Substitutions in a minibinder against the nas-29 CUB domain

The binder covers a patch of loops and adjoining strands on the CUB domain of the Caenorhabditis elegans zinc metalloproteinase nas-29, where aromatic and aliphatic side chains lie among charged ones. All structures and all effects of sequence changes described here are computed, not measured.

Target sequence: CGGYLNAEETTRRFDITIRQSTTTRSKTCVYHIKAPEGKRIIIDILKIDSKCIEGCWQDGLELKMKKDFRPVGYRFCCPESSRRKVISEGNMVPFMVFSKEHDFSVSFEYSFVST

Starting binder, 89 residues: GLTEEDYNLIFQTAFDASEKLYKNGKKKAYKKAAKIIFKLQEAYFEDFDYKKFVKYAKKLLRLLEKEKELKDMMKSKEMKRLYKKVMRQ

Modelled complex:
Amino acid sequence: CGGYLNAEETTRRFDITIRQSTTTRSKTCVYHIKAPEGKRIIIDILKIDSKCIEGCWQDGLELKMKKDFRPVGYRFCCPESSRRKVISEGNMVPFMVFSKEHDFSVSFEYSFVST
Amino acid sequence: GLTEEDYNLIFQTAFDASEKLYKNGKKKAYKKAAKIIFKLQEAYFEDFDYKKFVKYAKKLLRLLEKEKELKDMMKSKEMKRLYKKVMRQ
Repeated sequence: CGGYLNAEETTRRFDITIRQSTTTRSKTCVYHIKAPEGKRIIIDILKIDSKCIEGCWQDGLELKMKKDFRPVGYRFCCPESSRRKVISEGNMVPFMVFSKEHDFSVSFEYSFVST
Repeated sequence: GLTEEDYNLIFQTAFDASEKLYKNGKKKAYKKAAKIIFKLQEAYFEDFDYKKFVKYAKKLLRLLEKEKELKDMMKSKEMKRLYKKVMRQ
């Protein structure tokens, strides 16, 4: 798992499911969404299927929405996060999908816009 | 004012506090911690609102003082410095 995703002017979709059926270890998948210089990235979270432990310390989607990637990112882990739209400061969004014990799945759409 | 390192420590502290309260069966305190995390994220990531962020950072630190299960989190030099800095805002 992991890799780079190119945002386009038209909407693209990302889906991932982390399953625990073949392993007892926690899993983290790291991706980067990239757009051309001078563009910002819009992410629209369509669906989250999770155990929904509020606070998102056990599982979730974490999006690095700021230009500074050092702080912890914006975390989403419960169904109420569905249909949530967020926009990045810059032209790159590192994100991770993680789960310590349970199955977790997320779908979102992404695209870029001018600043 | 608060630095990016301070913001990160506040978030890490909030996640750790939420986990500790959940694992110790402190349902009401856990829900307070979860709400604080949600509000901190809104203030930080959605049209950054410094005053709102500080408000909920203070609520986090008061929660750490109130809850027996979290009192050890305030013992470190780093957390004591953060506490003083946040409360002066």

The binder's first helix runs along target Pro71, Val72 and Trp57, and its second along target Glu54, Lys66 and Tyr74. Each mutant is compared with its parent, the best design up to that point.

Carrying methionine in place of Asn8 and phenylalanine in place of Glu42, the binder forms a complex predicted to be far less stable than the parent's. Asn8, in the first helix, touches target Pro71 and hydrogen-bonds to the Val72 backbone, whereas Glu42, in the second, has no consistent partner. The mutant cannot be placed reliably. Methionine's inability to make that hydrogen bond is a plausible cause, although the substitutions are not tested separately.

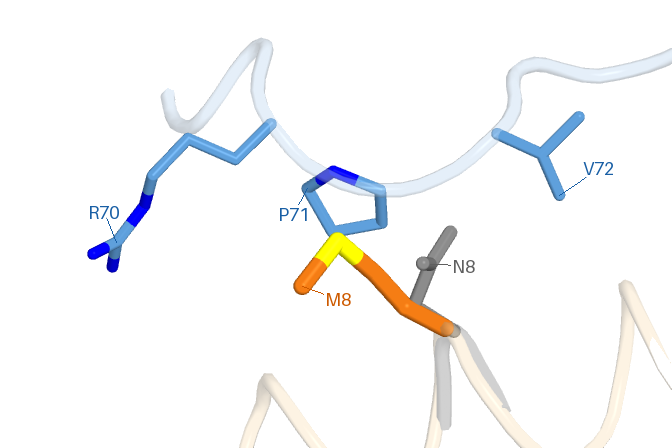
Methionine (orange) in place of Asn8 (gray), laid onto the parent's pose, with target Arg70, Pro71 and Val72 (blue). Dashes in these pictures mark polar contacts in a single prediction; the discussion ignores those that don't recur across predictions.

Glutamine in place of Phe15, with tryptophan in place of Glu46, is computed to be strongly destabilizing for binding. In the parent, first-helix Phe15 rests on target Gly55, Val72 and Arg75, while second-helix Glu46 hydrogen-bonds to target Tyr74 and forms a salt bridge with Arg84. No dependable binding mode remains, which could reflect the lost ring, the lost charge or both.

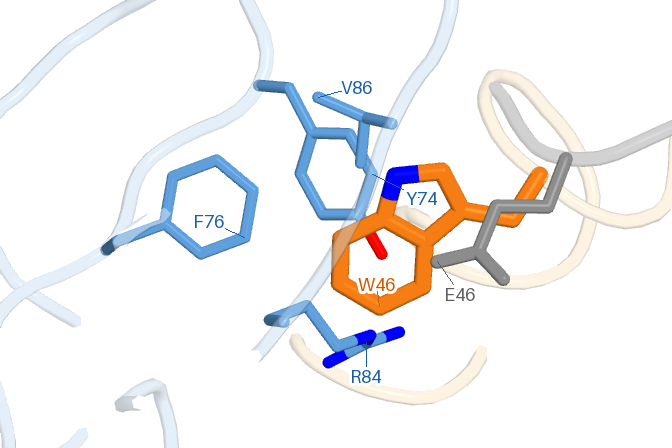
Tryptophan in place of Glu46, laid onto the parent's pose near target Tyr74 and Arg84.

The mutant with methionine in place of Glu19 and aspartate in place of Phe45 is expected to bind far less avidly than the parent. Glu19, in the first helix, lies against target Trp57 and pairs with Lys100. Phe45, in the second, covers target Lys66, Gly73 and Tyr74. The mutant's placement is uncertain, perhaps because it both removes a salt bridge and puts a charge where a ring packed.

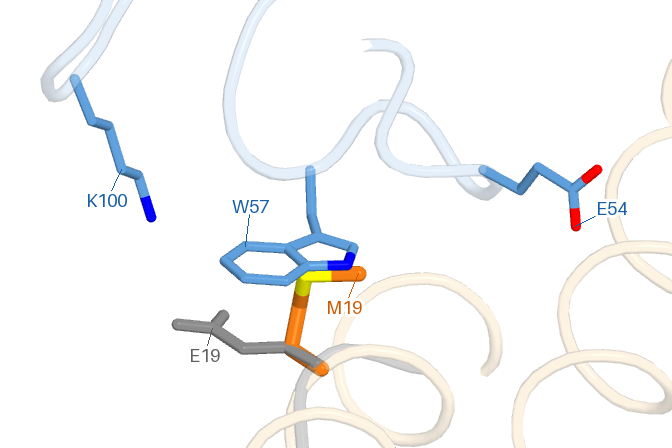
Methionine in place of Glu19, laid onto the parent's pose near target Trp57 and Lys100.

The mutant with aspartate in place of Phe48 is a better predicted binder than the parent. At this loop position phenylalanine only grazes target Lys66, whereas aspartate forms a salt bridge with it, so a complementary charge seems more useful than a loosely engaged ring. Binder Glu4 also gains contact with target Asp68, and binder Gln12 with target Val72. This mutant becomes the parent.

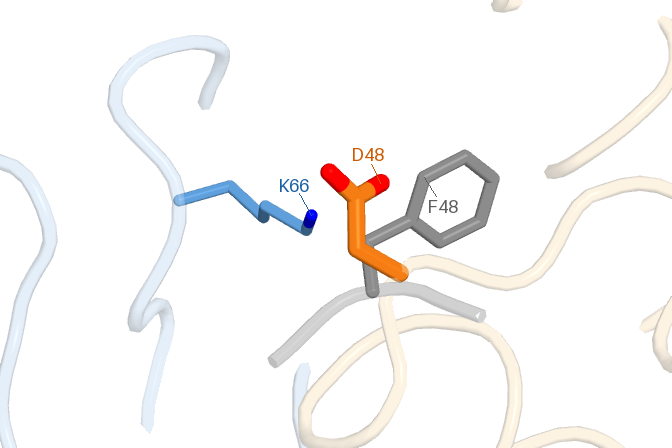
Aspartate in place of Phe48, beside target Lys66.

Leucine in place of Tyr30, with glutamate in place of Phe45, hurts predicted binding severely. In the parent's second helix, Tyr30 lies against target Glu54 and hydrogen-bonds to its backbone. Leucine cannot make that bond, and position 45 again trades a ring for an acid. The mutant has no well-defined position on the target, and this pair alone cannot apportion the damage.

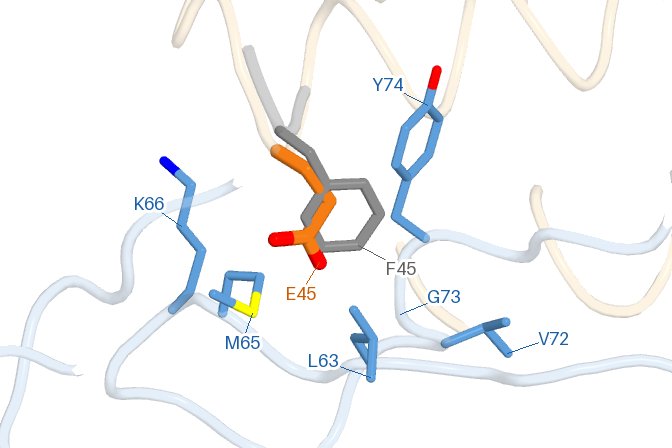
Glutamate in place of Phe45, with target Lys66, Gly73 and Tyr74.

Leucine in place of both Gln41 and Phe45 leaves a far weaker predicted binder. Gln41, in the second helix, fits against target Tyr74 and Arg75 and hydrogen-bonds to the Arg75 backbone. No reliable complex emerges, suggesting that a simple hydrophobic side chain cannot stand in for the amide, the ring or perhaps either.

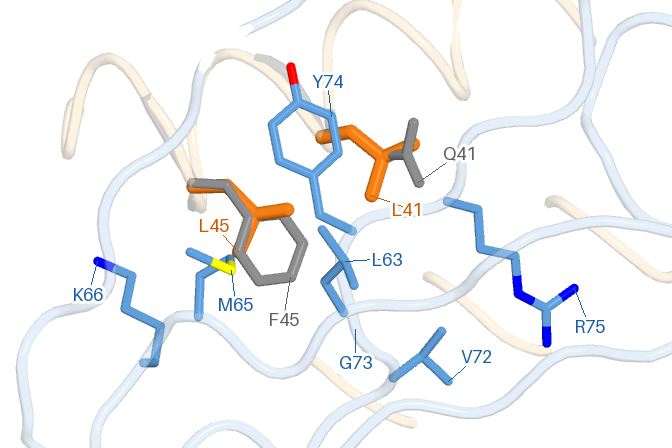
Leucines in place of Gln41 and Phe45, laid onto the parent's pose near target Lys66, Tyr74 and Arg75.

With valine in place of Phe45 alone, the modelled complex appears far less stable than the parent's. Valine touches target Met65 and Tyr74 but gives up Lys66 and Gly73, and binder Glu46 loses its hydrogen bond to target Tyr74. Position 45 therefore matters in itself, and valine is probably too small to cover this surface.

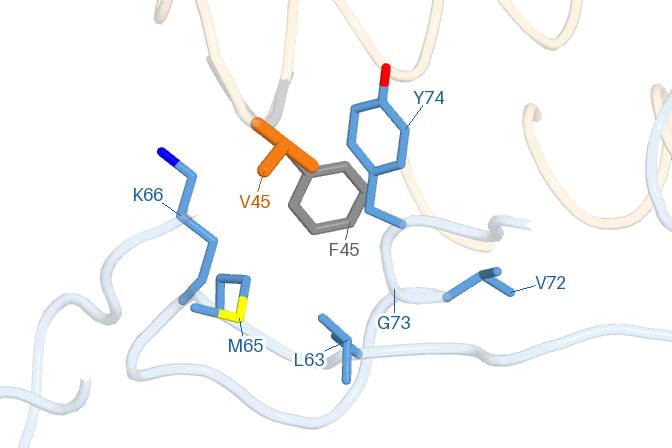
Valine in place of Phe45, with target Met65, Lys66, Gly73 and Tyr74.

Isoleucine in place of Phe15, with alanine in place of Tyr22, is predicted to destabilize binding greatly. In the parent's first helix, Phe15 meets target Val72 and Arg75, and Tyr22 meets target Ile53 and Trp57. The mutant finds no convincing orientation, plausibly because too much aromatic packing surface is removed, though each substitution's share is unknown.

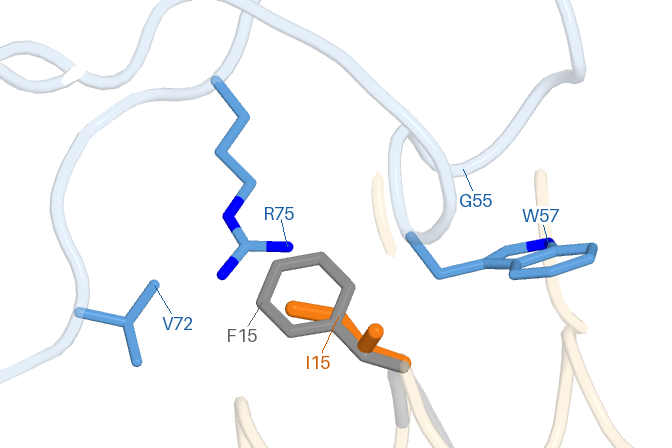
Isoleucine in place of Phe15, laid onto the parent's pose near target Val72 and Arg75.

The mutant with isoleucine in place of Tyr7 and leucine in place of Tyr30 is expected to bind more avidly than the parent. Position 7, in the first helix, has no persistent target contact before or after. Leu30 stays against target Glu54 without the backbone hydrogen bond, and binder Glu4 loses its packing with target Asp68. These contacts do not explain the gain, but tolerance of Leu30 suggests that Glu45 caused the earlier loss when the two were paired. Both substitutions are carried forward.

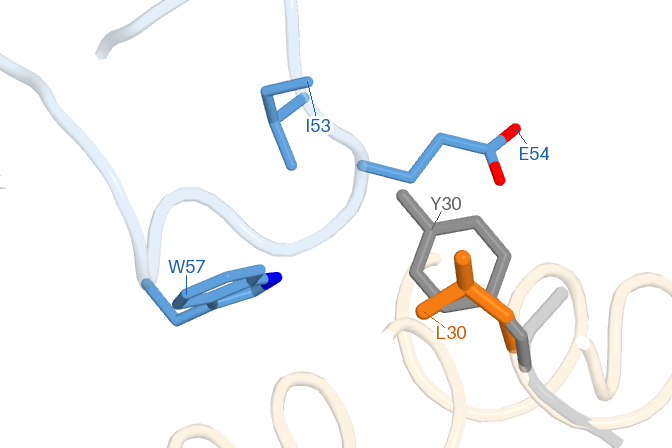
Leucine in place of Tyr30, with target Ile53, Glu54 and Trp57.

With isoleucine in place of Glu4 and tyrosine in place of Phe15, the mutant is a better computed binder than the parent. Glu4, early in the first helix, touches target Pro71 but sits near the like charge of Asp68. Isoleucine removes that charge and nestles against target Arg70 and Pro71. Tyr15 keeps contact with target Arg75 but not Val72, and binder Tyr44 now reaches target Pro71. Relief of repulsion may contribute, although neither substitution is isolated. Both are kept.

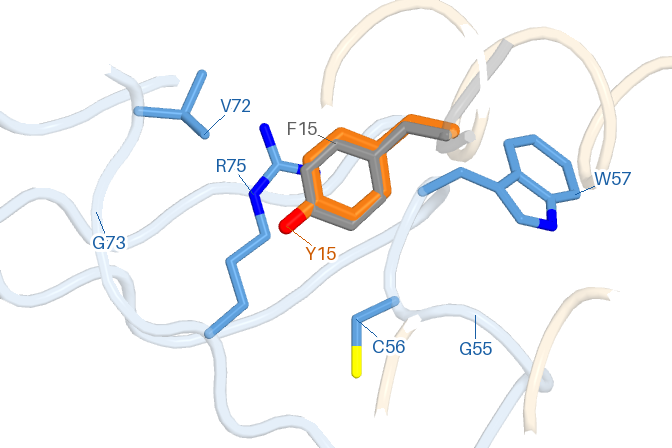
Tyrosine in place of Phe15, with target Trp57, Val72 and Arg75.

Aspartate in place of Gln41 sharply reduces predicted binding. Glutamine contacts target Tyr74 and Arg75 and hydrogen-bonds to the latter's backbone, whereas the mutant cannot be positioned with confidence. Aspartate is shorter, charged and lacks a side-chain hydrogen-bond donor, so it probably cannot reproduce that fit.

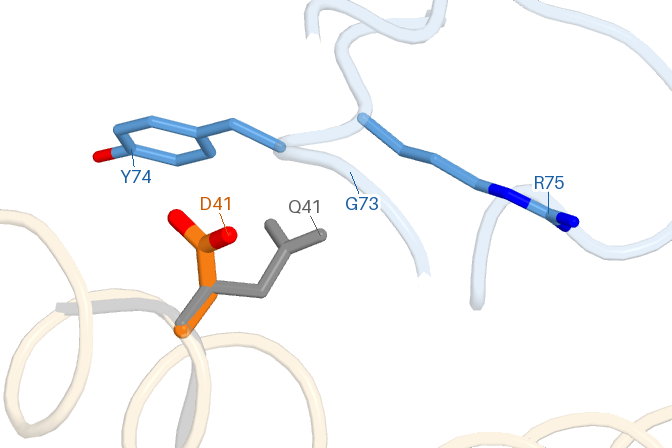
Aspartate in place of Gln41, laid onto the parent's pose near target Gly73, Tyr74 and Arg75.

Leucine in place of Tyr22, with aspartate in place of Gln41, leaves the binder far weaker in prediction. The ring that meets target Ile53 and Trp57 is replaced along with the amide that bonds to target Arg75, and the binding mode is unresolved. Because Asp41 alone produces a large loss, little can be inferred about Leu22.

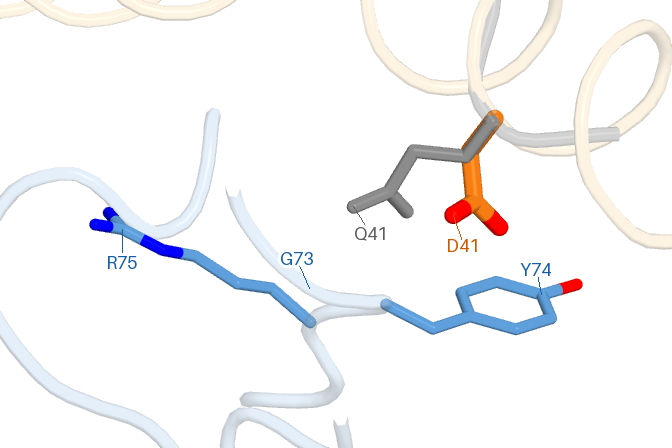
Aspartate in place of Gln41 in the double mutant, laid onto the parent's pose near target Tyr74 and Arg75.

With asparagine in place of Gln12, the modelled complex appears more stable than the parent's. The shorter first-helix side chain only brushes target Val72, where glutamine packed, and binder Asn8 gains a hydrogen bond to the target Arg70 backbone. However, binder Gln41 stops packing against target Arg75, and target Lys66 loses its hydrogen bond to the binder Tyr44 backbone and its salt bridge to binder Asp48. The new bond may help, but these mixed changes do not clearly explain the gain. This mutant becomes the parent.

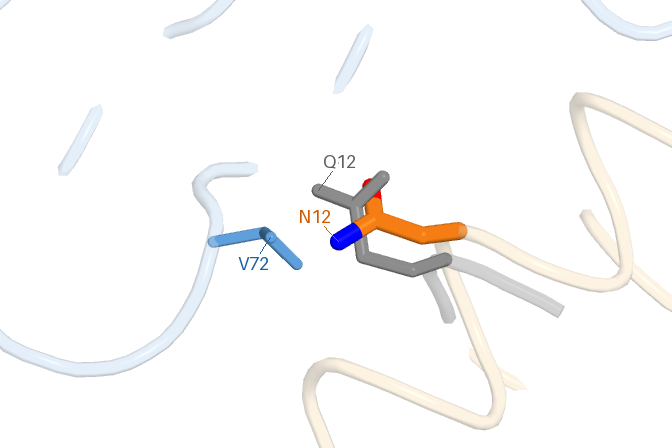
Asparagine in place of Gln12, beside target Val72.

Glutamine in place of Phe38 is computed to be about neutral for binding. This second-helix ring only skims target Tyr74, and glutamine makes no lasting contact, consistent with a peripheral position. The Gln41, Tyr44 and Asp48 contacts that the binder has just lost return, while binder Lys23 leaves target Trp57. The parent is retained.

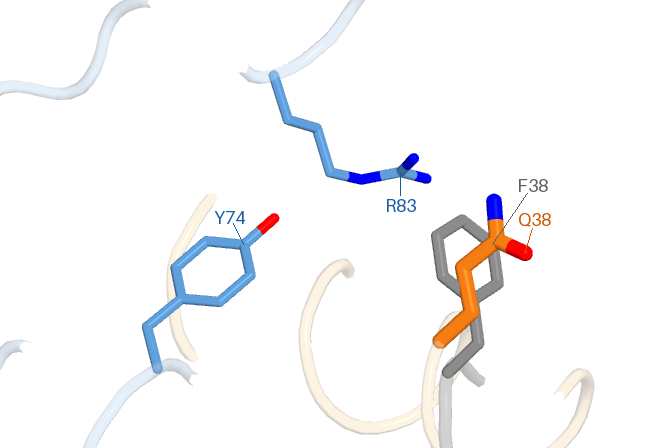
Glutamine in place of Phe38, with target Tyr74 and Arg83.

The mutant with arginine in place of Glu19 and tyrosine in place of Lys31 is expected to bind much less avidly than the parent. Glu19 lies on target Trp57 and pairs with Lys100, whereas second-helix Lys31 scarcely reaches target Glu54. No trustworthy pose results. Repulsion between the new arginine and target Lys100 is a likely cause, though the tyrosine may contribute.

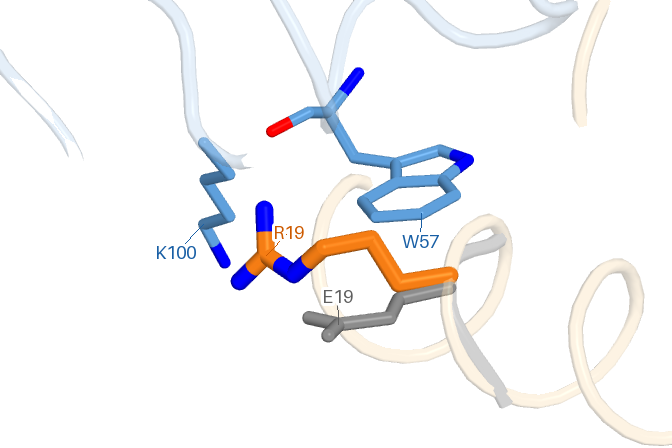
Arginine in place of Glu19, laid onto the parent's pose near target Trp57 and Lys100.

The mutant with isoleucine in place of Phe45 is a worse predicted binder than the parent. Isoleucine still meets target Lys66, Gly73 and Tyr74, but binder Tyr44 loses contact with target Lys66, and binder Lys23 with target Trp57. A branched side chain apparently reaches the same partners without matching the fit of a flat ring.

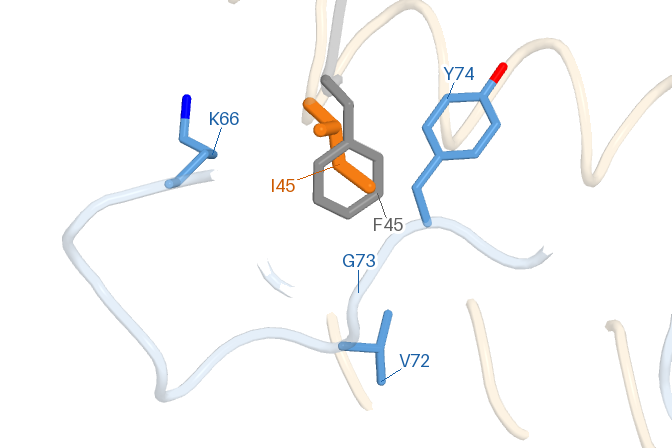
Isoleucine in place of Phe45, with target Lys66, Gly73 and Tyr74.

The best design overall carries Ile4, Ile7, Asn12, Tyr15, Leu30 and Asp48, and is predicted to bind far better than the starting binder, with a confidently modelled interface.

Final sequence: GLTIEDINLIFNTAYDASEKLYKNGKKKALKKAAKIIFKLQEAYFEDDDYKKFVKYAKKLLRLLEKEKELKDMMKSKEMKRLYKKVMRQ

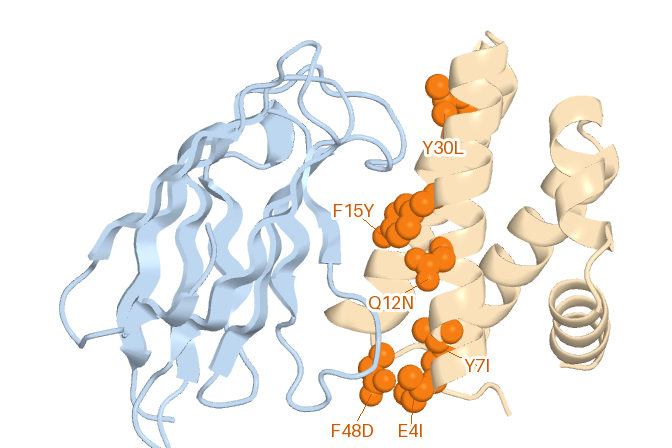
The final complex, with the target pale blue, the binder pale orange and side chains that differ from the start as orange spheres.

The predictions most clearly favor a binder whose second helix presents Phe45 to target Lys66, Gly73 and Tyr74, and Gln41 to the target Arg75 backbone. With less direct support, they favor an amide at binder position 8 for the target Arg70 and Val72 backbone, and aromatic rings at positions 15 and 22 for target Arg75, Ile53 and Trp57. Paired substitutions likewise suggest keeping glutamates at binder positions 19 and 46, opposite target Lys100 and Arg84. Binder Phe11, Ile37 and Tyr44 add packing but are untested.

Around this core, the favored binder has nonpolar side chains at positions 4 and 30, asparagine at 12 and aspartate at 48, although the aspartate's salt bridge is absent from the final model. The predictions argue against smaller aliphatic side chains at position 45 and aspartate at 41. More tentatively, they disfavor acids at 45 and like charges facing target Asp68 or Lys100.